Editing a Minibinder Against a Staphylococcaceae Glutaredoxin

A methionine on a helix of the target, a glutaredoxin from Staphylococcaceae, lay amid a cluster of side chains from the second and third helices of a 73-residue minibinder. All structures and binding changes here were computed predictions, not measurements.

Target sequence: MLNLTYYTRDNCQLCNEGKLQIRLALSELRDNVVKLTEVNIDNDDELQEEYMVRIPVLSDGGNVIQEGILDFVTIYDYVKDNYR

Starting binder: GANFNMSSAVVRRIFAEILELLEEMLADGIISPSEYRQYVIQLMDLAENAESEAEAERQLRLFRRLVRKIRNQ

Computed backbone of the complex, before any changes:
Amino acid sequence: MLNLTYYTRDNCQLCNEGKLQIRLALSELRDNVVKLTEVNIDNDDELQEEYMVRIPVLSDGGNVIQEGILDFVTIYDYVKDNYR
Amino acid sequence: GANFNMSSAVVRRIFAEILELLEEMLADGIISPSEYRQYVIQLMDLAENAESEAEAERQLRLFRRLVRKIRNQ
Repeated sequence: MLNLTYYTRDNCQLCNEGKLQIRLALSELRDNVVKLTEVNIDNDDELQEEYMVRIPVLSDGGNVIQEGILDFVTIYDYVKDNYR
Repeated sequence: GANFNMSSAVVRRIFAEILELLEEMLADGIISPSEYRQYVIQLMDLAENAESEAEAERQLRLFRRLVRKIRNQ
């Protein structure tokens, strides 16, 4: 099971579009392949410092899968390649 | 309001300064056209959706500082 983190914020057009791409990619995978944790940066000064100009960011630990504009093909391929 | 925030002269000035910075960084090859588009969309979200002129100003000043850091790398 891959543990992915999605850094996002409220009122973010790119974040909303990226969420839809993630949902599309996950819909093509079996259950329990990915655990997705969403982290909203709005209440954390350190997260805003790191991510404000980069959001949305989809990461696997310290490895950024995609940021800014996400597409389901890239996400799906990453999961397929990294899930045993 | 989004329209309320952009009626502020301070907010519009900072917004314009950030756009000018992004255009220079694009011309200098520091950011790609795709990155430029992403930054502009994010910038518009901040200006349009802040709860007040003061919050818009605060968010835009932070955004400007972070963009300047990228330019200086």

That methionine, M52, formed a hydrophobic patch with V53, near the target's acidic D45 and E49. Target residues R9 to L14 and Q66 to I69 extended the site. Each design was made from the template, the best binder so far, and compared with it.

The first design was R37E/R65L. Binder R37 had no steady contact, while R65 formed a salt bridge with target E49. The predicted outcome was a loss of binding. The binder docked differently, with L65 against target E28 and E37 still unengaged. The salt bridge may have helped to set the original orientation.

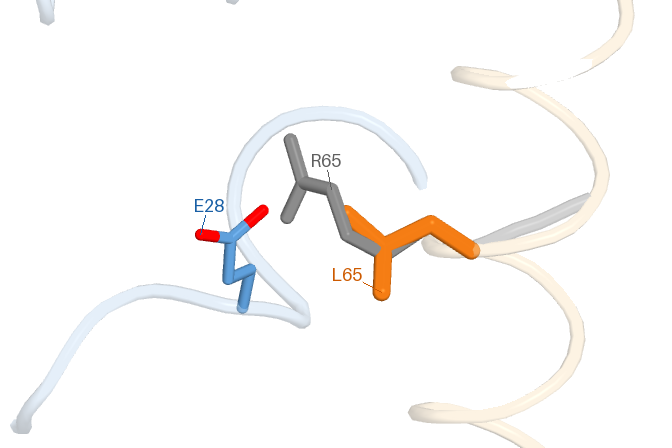
R65L near target E28, with the old binder laid onto the new pose (old side chain gray, new orange, target residues blue). Throughout, dashed lines are the polar contacts of just the one model drawn; the description keeps to bonds found in a majority of the models.

In I41T/Q59Y, the old isoleucine had rested on target Q13 and L14, and the glutamine had touched target M52 and hydrogen-bonded to R9. The variant was predicted to be strongly affinity-lowering. T41 kept both neighbors and Y59 still met M52, so the missing bond to R9 was a plausible cause.

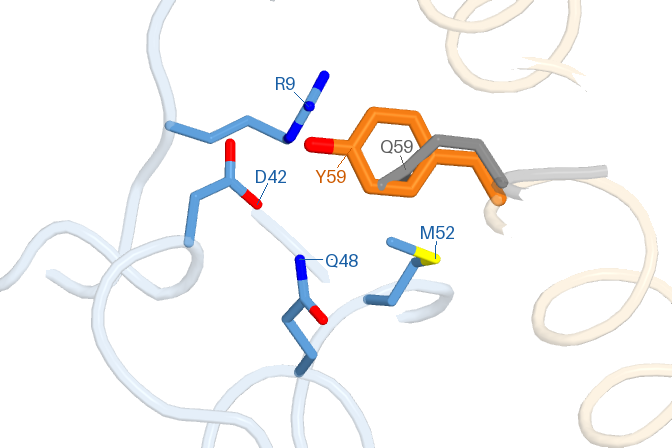
Q59Y with target R9, D42, Q48 and M52.

Y39L/L66F replaced two residues touching target V53, of which L66 also covered M52. The computed consequence for complex formation was a large loss. No reliable arrangement emerged; shrinking one side chain and enlarging the other perhaps spoiled the fit around V53.

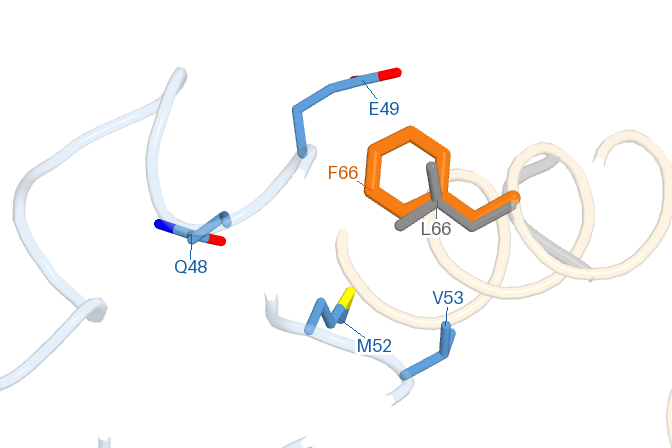
L66F, overlaid on the earlier pose, with target E49, M52 and V53.

L46F/L62R changed two leucines lying against target M52. The outcome was a loss of predicted binding. R62 formed salt bridges with target D45 and E49 and a hydrogen bond with Q48, while F46 touched target M52 and R9. Binder Q59 lost its bond to R9, suggesting that the bulky ring had crowded it.

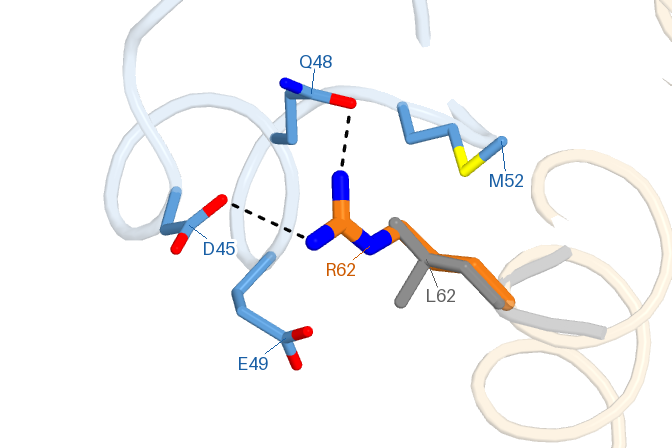
L62R with target D45, Q48, E49 and M52.

Before Q42R/F63Y, binder Q42 had touched target V53 and bonded to the I55 backbone, and F63 had covered target M52 and V53. The variant was modelled as sharply affinity-lowering. R42 bonded to the target backbone from V53 to I55, but Y63 lost M52, and binder Q38 left target L14 and G68. Accommodating the long arginine may have cost packing nearby.

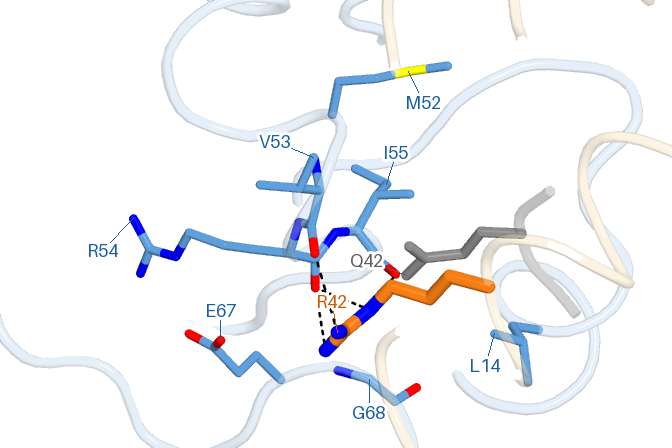
Q42R with target L14, V53, R54 and I55.

D45S/R65K altered the binder's salt bridge to target E49 and removed the aspartate that lay on target C12 and bonded to the Q13 backbone. For complex formation, the expected consequence was a large loss. The binder could not be placed with confidence. Since lysine retained the positive charge, suspicion fell on the serine: a carboxylate suits the exposed backbone amides at the start of a helix, where Q13 sat.

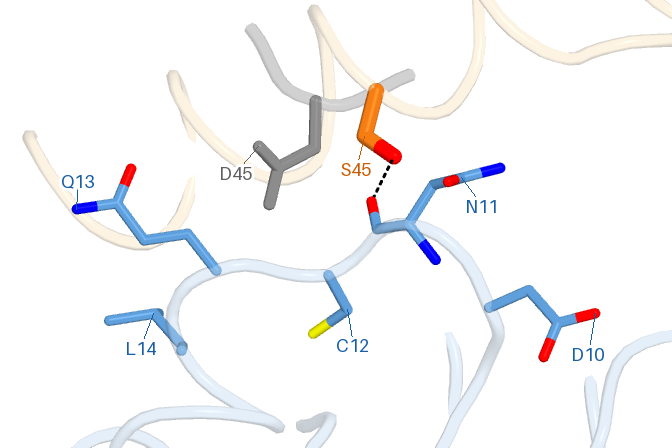
Binder edit D45S with target N11, C12, Q13 and L14.

Q42I/F63L again replaced the glutamine bonded to target I55 and the ring over target M52 and V53. The predicted outcome was a severe loss of binding. The docking was uncertain, but isoleucine's inability to form side-chain hydrogen bonds and leucine's smaller surface could both have contributed.

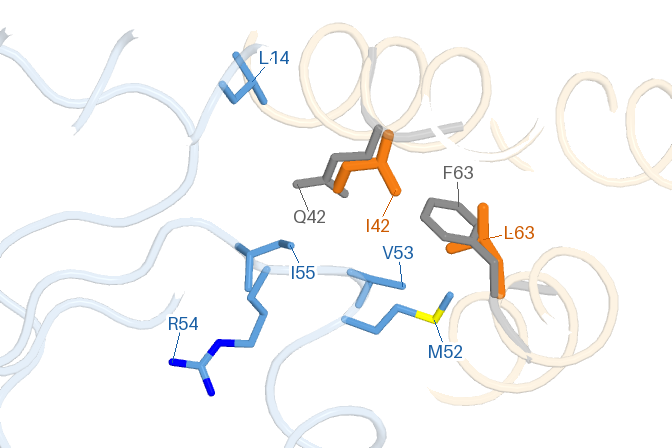
Q42I/F63L, overlaid on the earlier pose, with target M52, V53 and I55.

In N49H/L62R, the asparagine had touched target N11 and the leucine target M52. The variant was predicted to be affinity-enhancing and became the template. H49 stayed on N11, while R62 lay along target Q48 and M52 and paired with target D45 and E49. Arginine probably suited this boundary, offering a hydrocarbon stem to methionine and a charged tip to the acids. Its different result alongside L46F showed that the accompanying edit mattered.

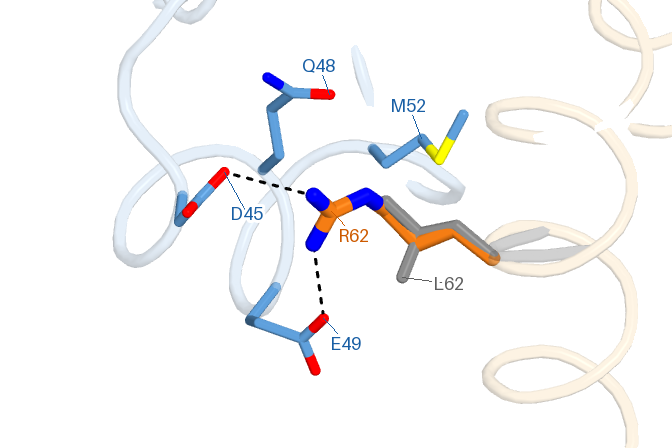
L62R among target D45, Q48, E49 and M52.

R37M/R62T removed that arginine from the target's acidic pair, along with another that grazed target I69. The modelled consequence for the complex was a large loss. M37 found no steady partner, T62 reached only target M52, and binder Q38 lost packing. Threonine was presumably too short, as well as uncharged.

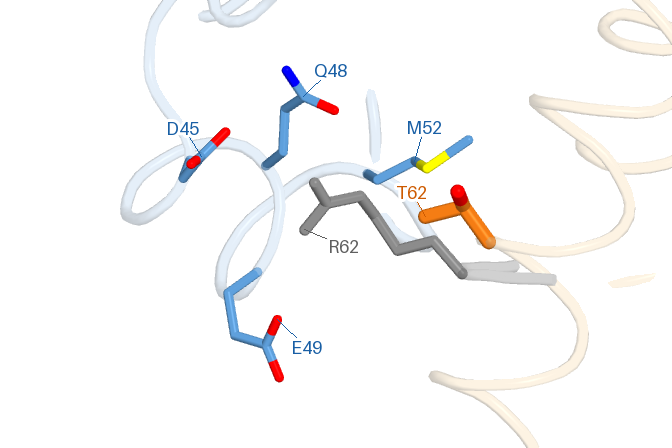
R62T with target D45, Q48, E49 and M52.

H49L/R62H changed the binder's contact with target N11 and, again, the arginine bridging the acids. The outcome was a steep fall in predicted binding. L49 still met N11 and H62 still met target Q48 and M52, but the arginine's salt bridges were gone. A bridge from binder K69 to target E49 apparently could not compensate.

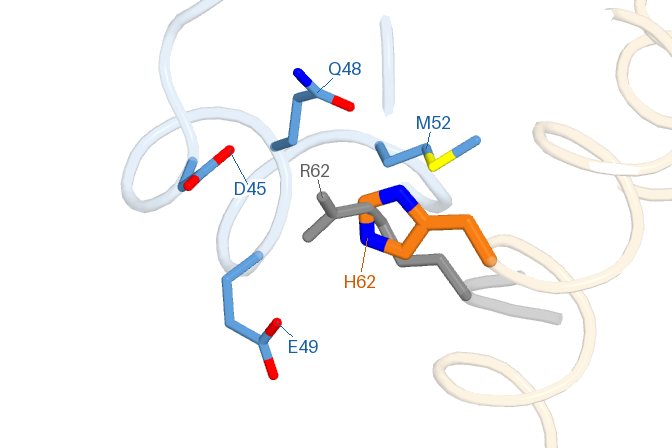
R62H with target D45, Q48, E49 and M52.

I41T/L46I edited the residues resting on target Q13 and L14 and on target M52, respectively. The variant was computed to be roughly affinity-preserving, and the template stayed. T41 kept its neighbors, I46 only brushed target R9 and M52, and binder Q38 gained a bond to the target V53 backbone. Small gains and losses may have cancelled.

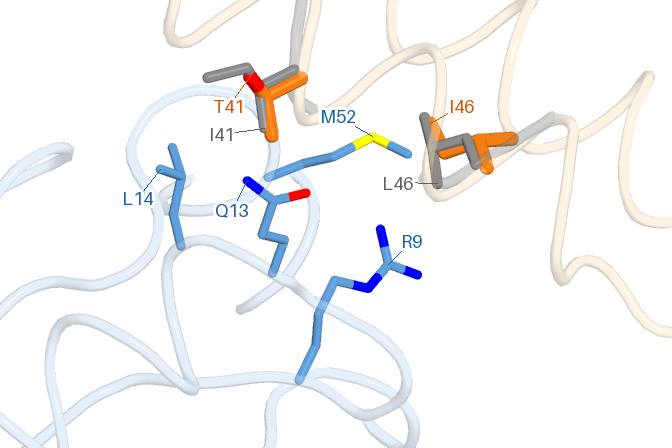
I41T/L46I with target R9, Q13, L14 and M52.

D45S/L46D replaced the binder's aspartate at target C12 and Q13 and its leucine on M52. The predicted effect on complex formation was a large loss. No dependable pose remained. Moving the acid one position along probably sacrificed the backbone bond while putting a charge against methionine.

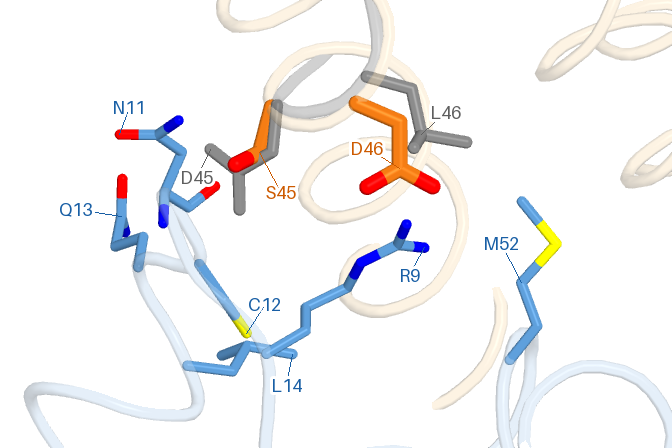
Binder edits D45S/L46D, overlaid on the earlier pose, with target C12, Q13 and M52.

I41P/D45E changed two binder residues facing target C12 to L14. The computed outcome was a large loss of binding. E45 preserved the aspartate's contacts, but P41 lost target Q13, and binder Q38 and Q42 lost packing. Proline may have distorted the helix, or the longer acid may have displaced it.

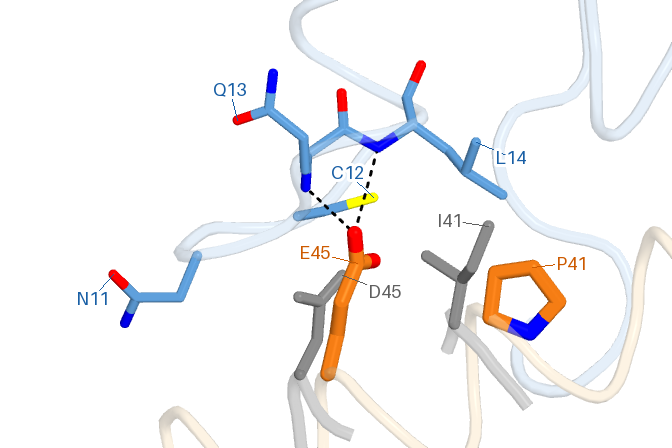
Binder edits I41P/D45E with target N11, C12, Q13 and L14.

In R62E/V67F, the arginine had paired with target D45 and E49, and the valine had skimmed target V53. The variant was predicted to lower affinity greatly. Its contacts could not be assigned reliably, although repulsion between glutamate and the target's acids was a likely factor, possibly compounded by the added ring.

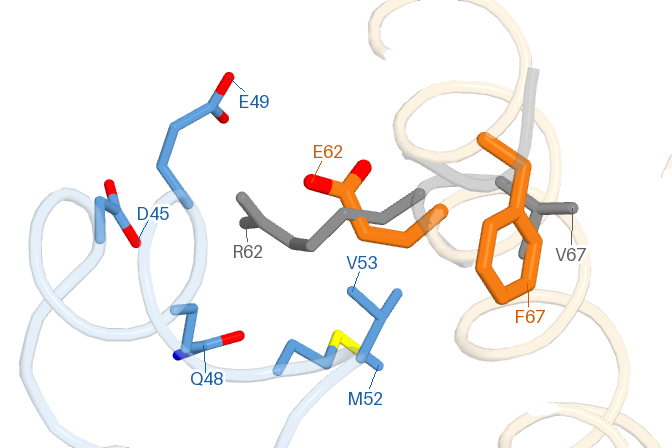
R62E/V67F with target D45, E49, M52 and V53.

E35R/F63Y changed a glutamate with no steady partner and the ring on target M52 and V53. The expected consequence for complex formation was no real difference, and neither edit was kept. R35 formed a salt bridge with target E67, and Y63 held both hydrophobic contacts. Tyrosine thus seemed tolerable, which pointed to the arginine in the earlier Q42R/F63Y loss. The contacts did not explain why the new bridge brought no gain.

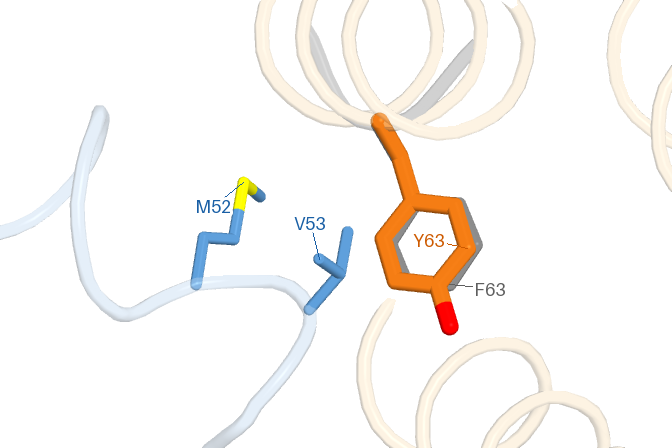
F63Y with target M52 and V53.

Before S34R/I41T, the serine had made no lasting contact and the isoleucine had lain on target Q13 and L14. The predicted outcome was a gain in binding, and both edits entered the template. R34 rested on target I69 and bonded to its backbone, T41 kept its neighbors, and binder Q38 bonded to the target V53 backbone. Because I41T/L46I had changed little, the reach to I69 was the likelier source, though neither edit was tested alone.

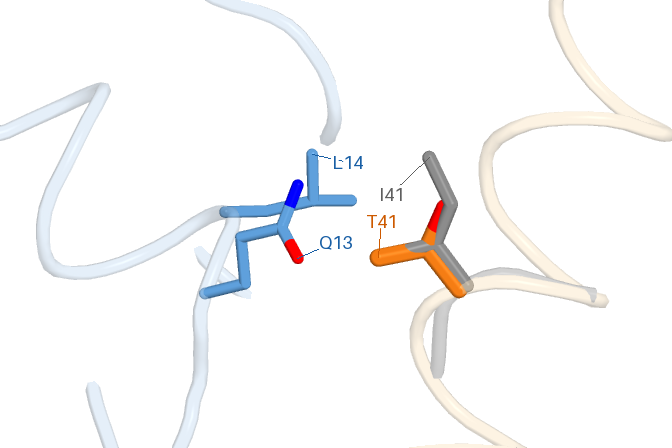
I41T with target Q13 and L14.

Q59I/R62N replaced two neighbors of target M52, one bonded to target R9 and the other to target D45, Q48 and E49. The variant was modelled as strongly affinity-lowering. Both new side chains made only glancing contact, and binder R34 left target I69. Losing these polar links probably loosened the wider interface.

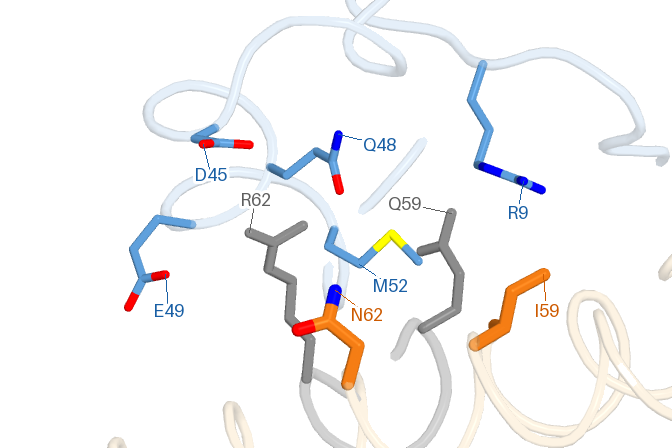
Q59I/R62N with target R9, D45, Q48, E49 and M52.

D45M/F63D removed the binder's acid at target C12 and Q13 and its ring on M52 and V53. The predicted consequence for the complex was a large loss. No convincing placement was found, plausibly because a nonpolar group now faced backbone amides and a charge faced the hydrophobic patch.

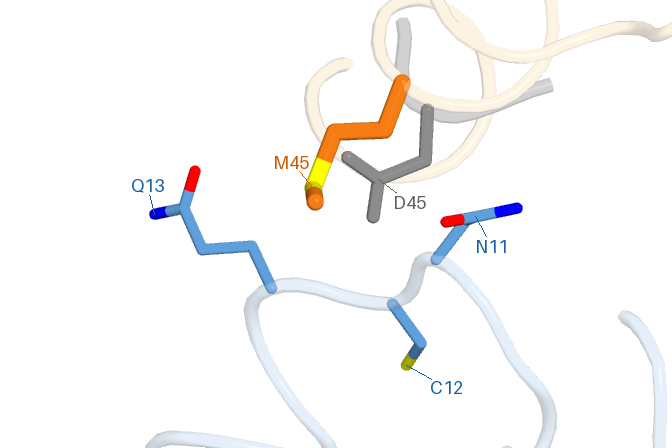
Binder edit D45M, overlaid on the earlier pose, with target N11, C12 and Q13.

D45R/F63V altered the same contacts. The outcome was a large loss of predicted binding. The pose was again unresolved; a positive charge probably suited the start of the target helix poorly, and valine offered less surface than the ring.

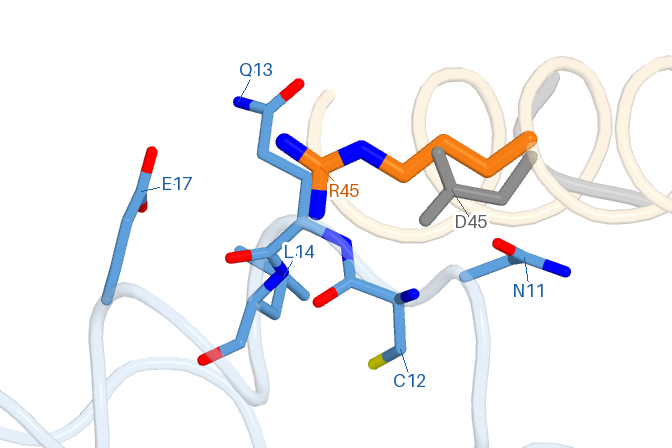
Binder edit D45R, overlaid on the earlier pose, with target C12, Q13, L14 and E17.

The best design overall carried S34R/I41T/N49H/L62R. Its interface was confidently modelled, and it was predicted to bind better than the starting binder.

Final binder: GANFNMSSAVVRRIFAEILELLEEMLADGIISPREYRQYVTQLMDLAEHAESEAEAERQLRRFRRLVRKIRNQ

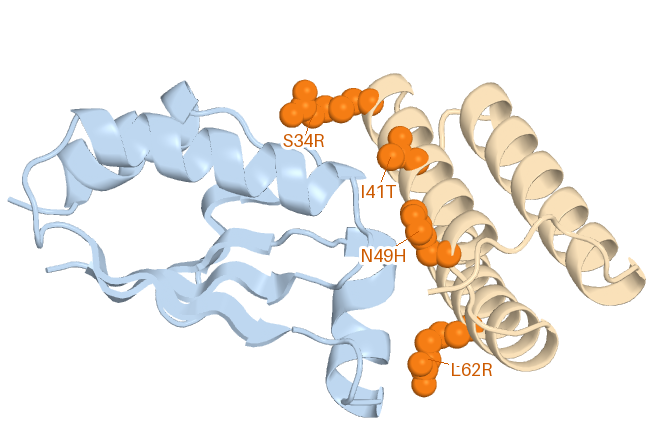
The final complex, with the target pale blue, the binder pale orange and the side chains changed by S34R/I41T/N49H/L62R as orange spheres.

The predictions favored a binder that surrounded target M52 and V53 with hydrophobic side chains at positions 39, 46, 63 and 66, preferably aliphatic at 46 and aromatic at 63. Around this core they favored precise polar contacts: aspartate at 45 for the target Q13 backbone, glutamine at 42 for the I55 backbone, and glutamine at 59 for R9. Arginines at binder positions 62 and 65 suited the target's acidic helix, and another at 34 reached target I69, while threonine at 41 and histidine at 49 were accommodated.

Because edits came in pairs, these preferences remained inferences. The changes they argued against were a shorter or acidic residue at 62, loss of the acid at 45, replacement of the glutamines at 42 and 59, proline in the second helix, and charge or much added bulk within the hydrophobic core.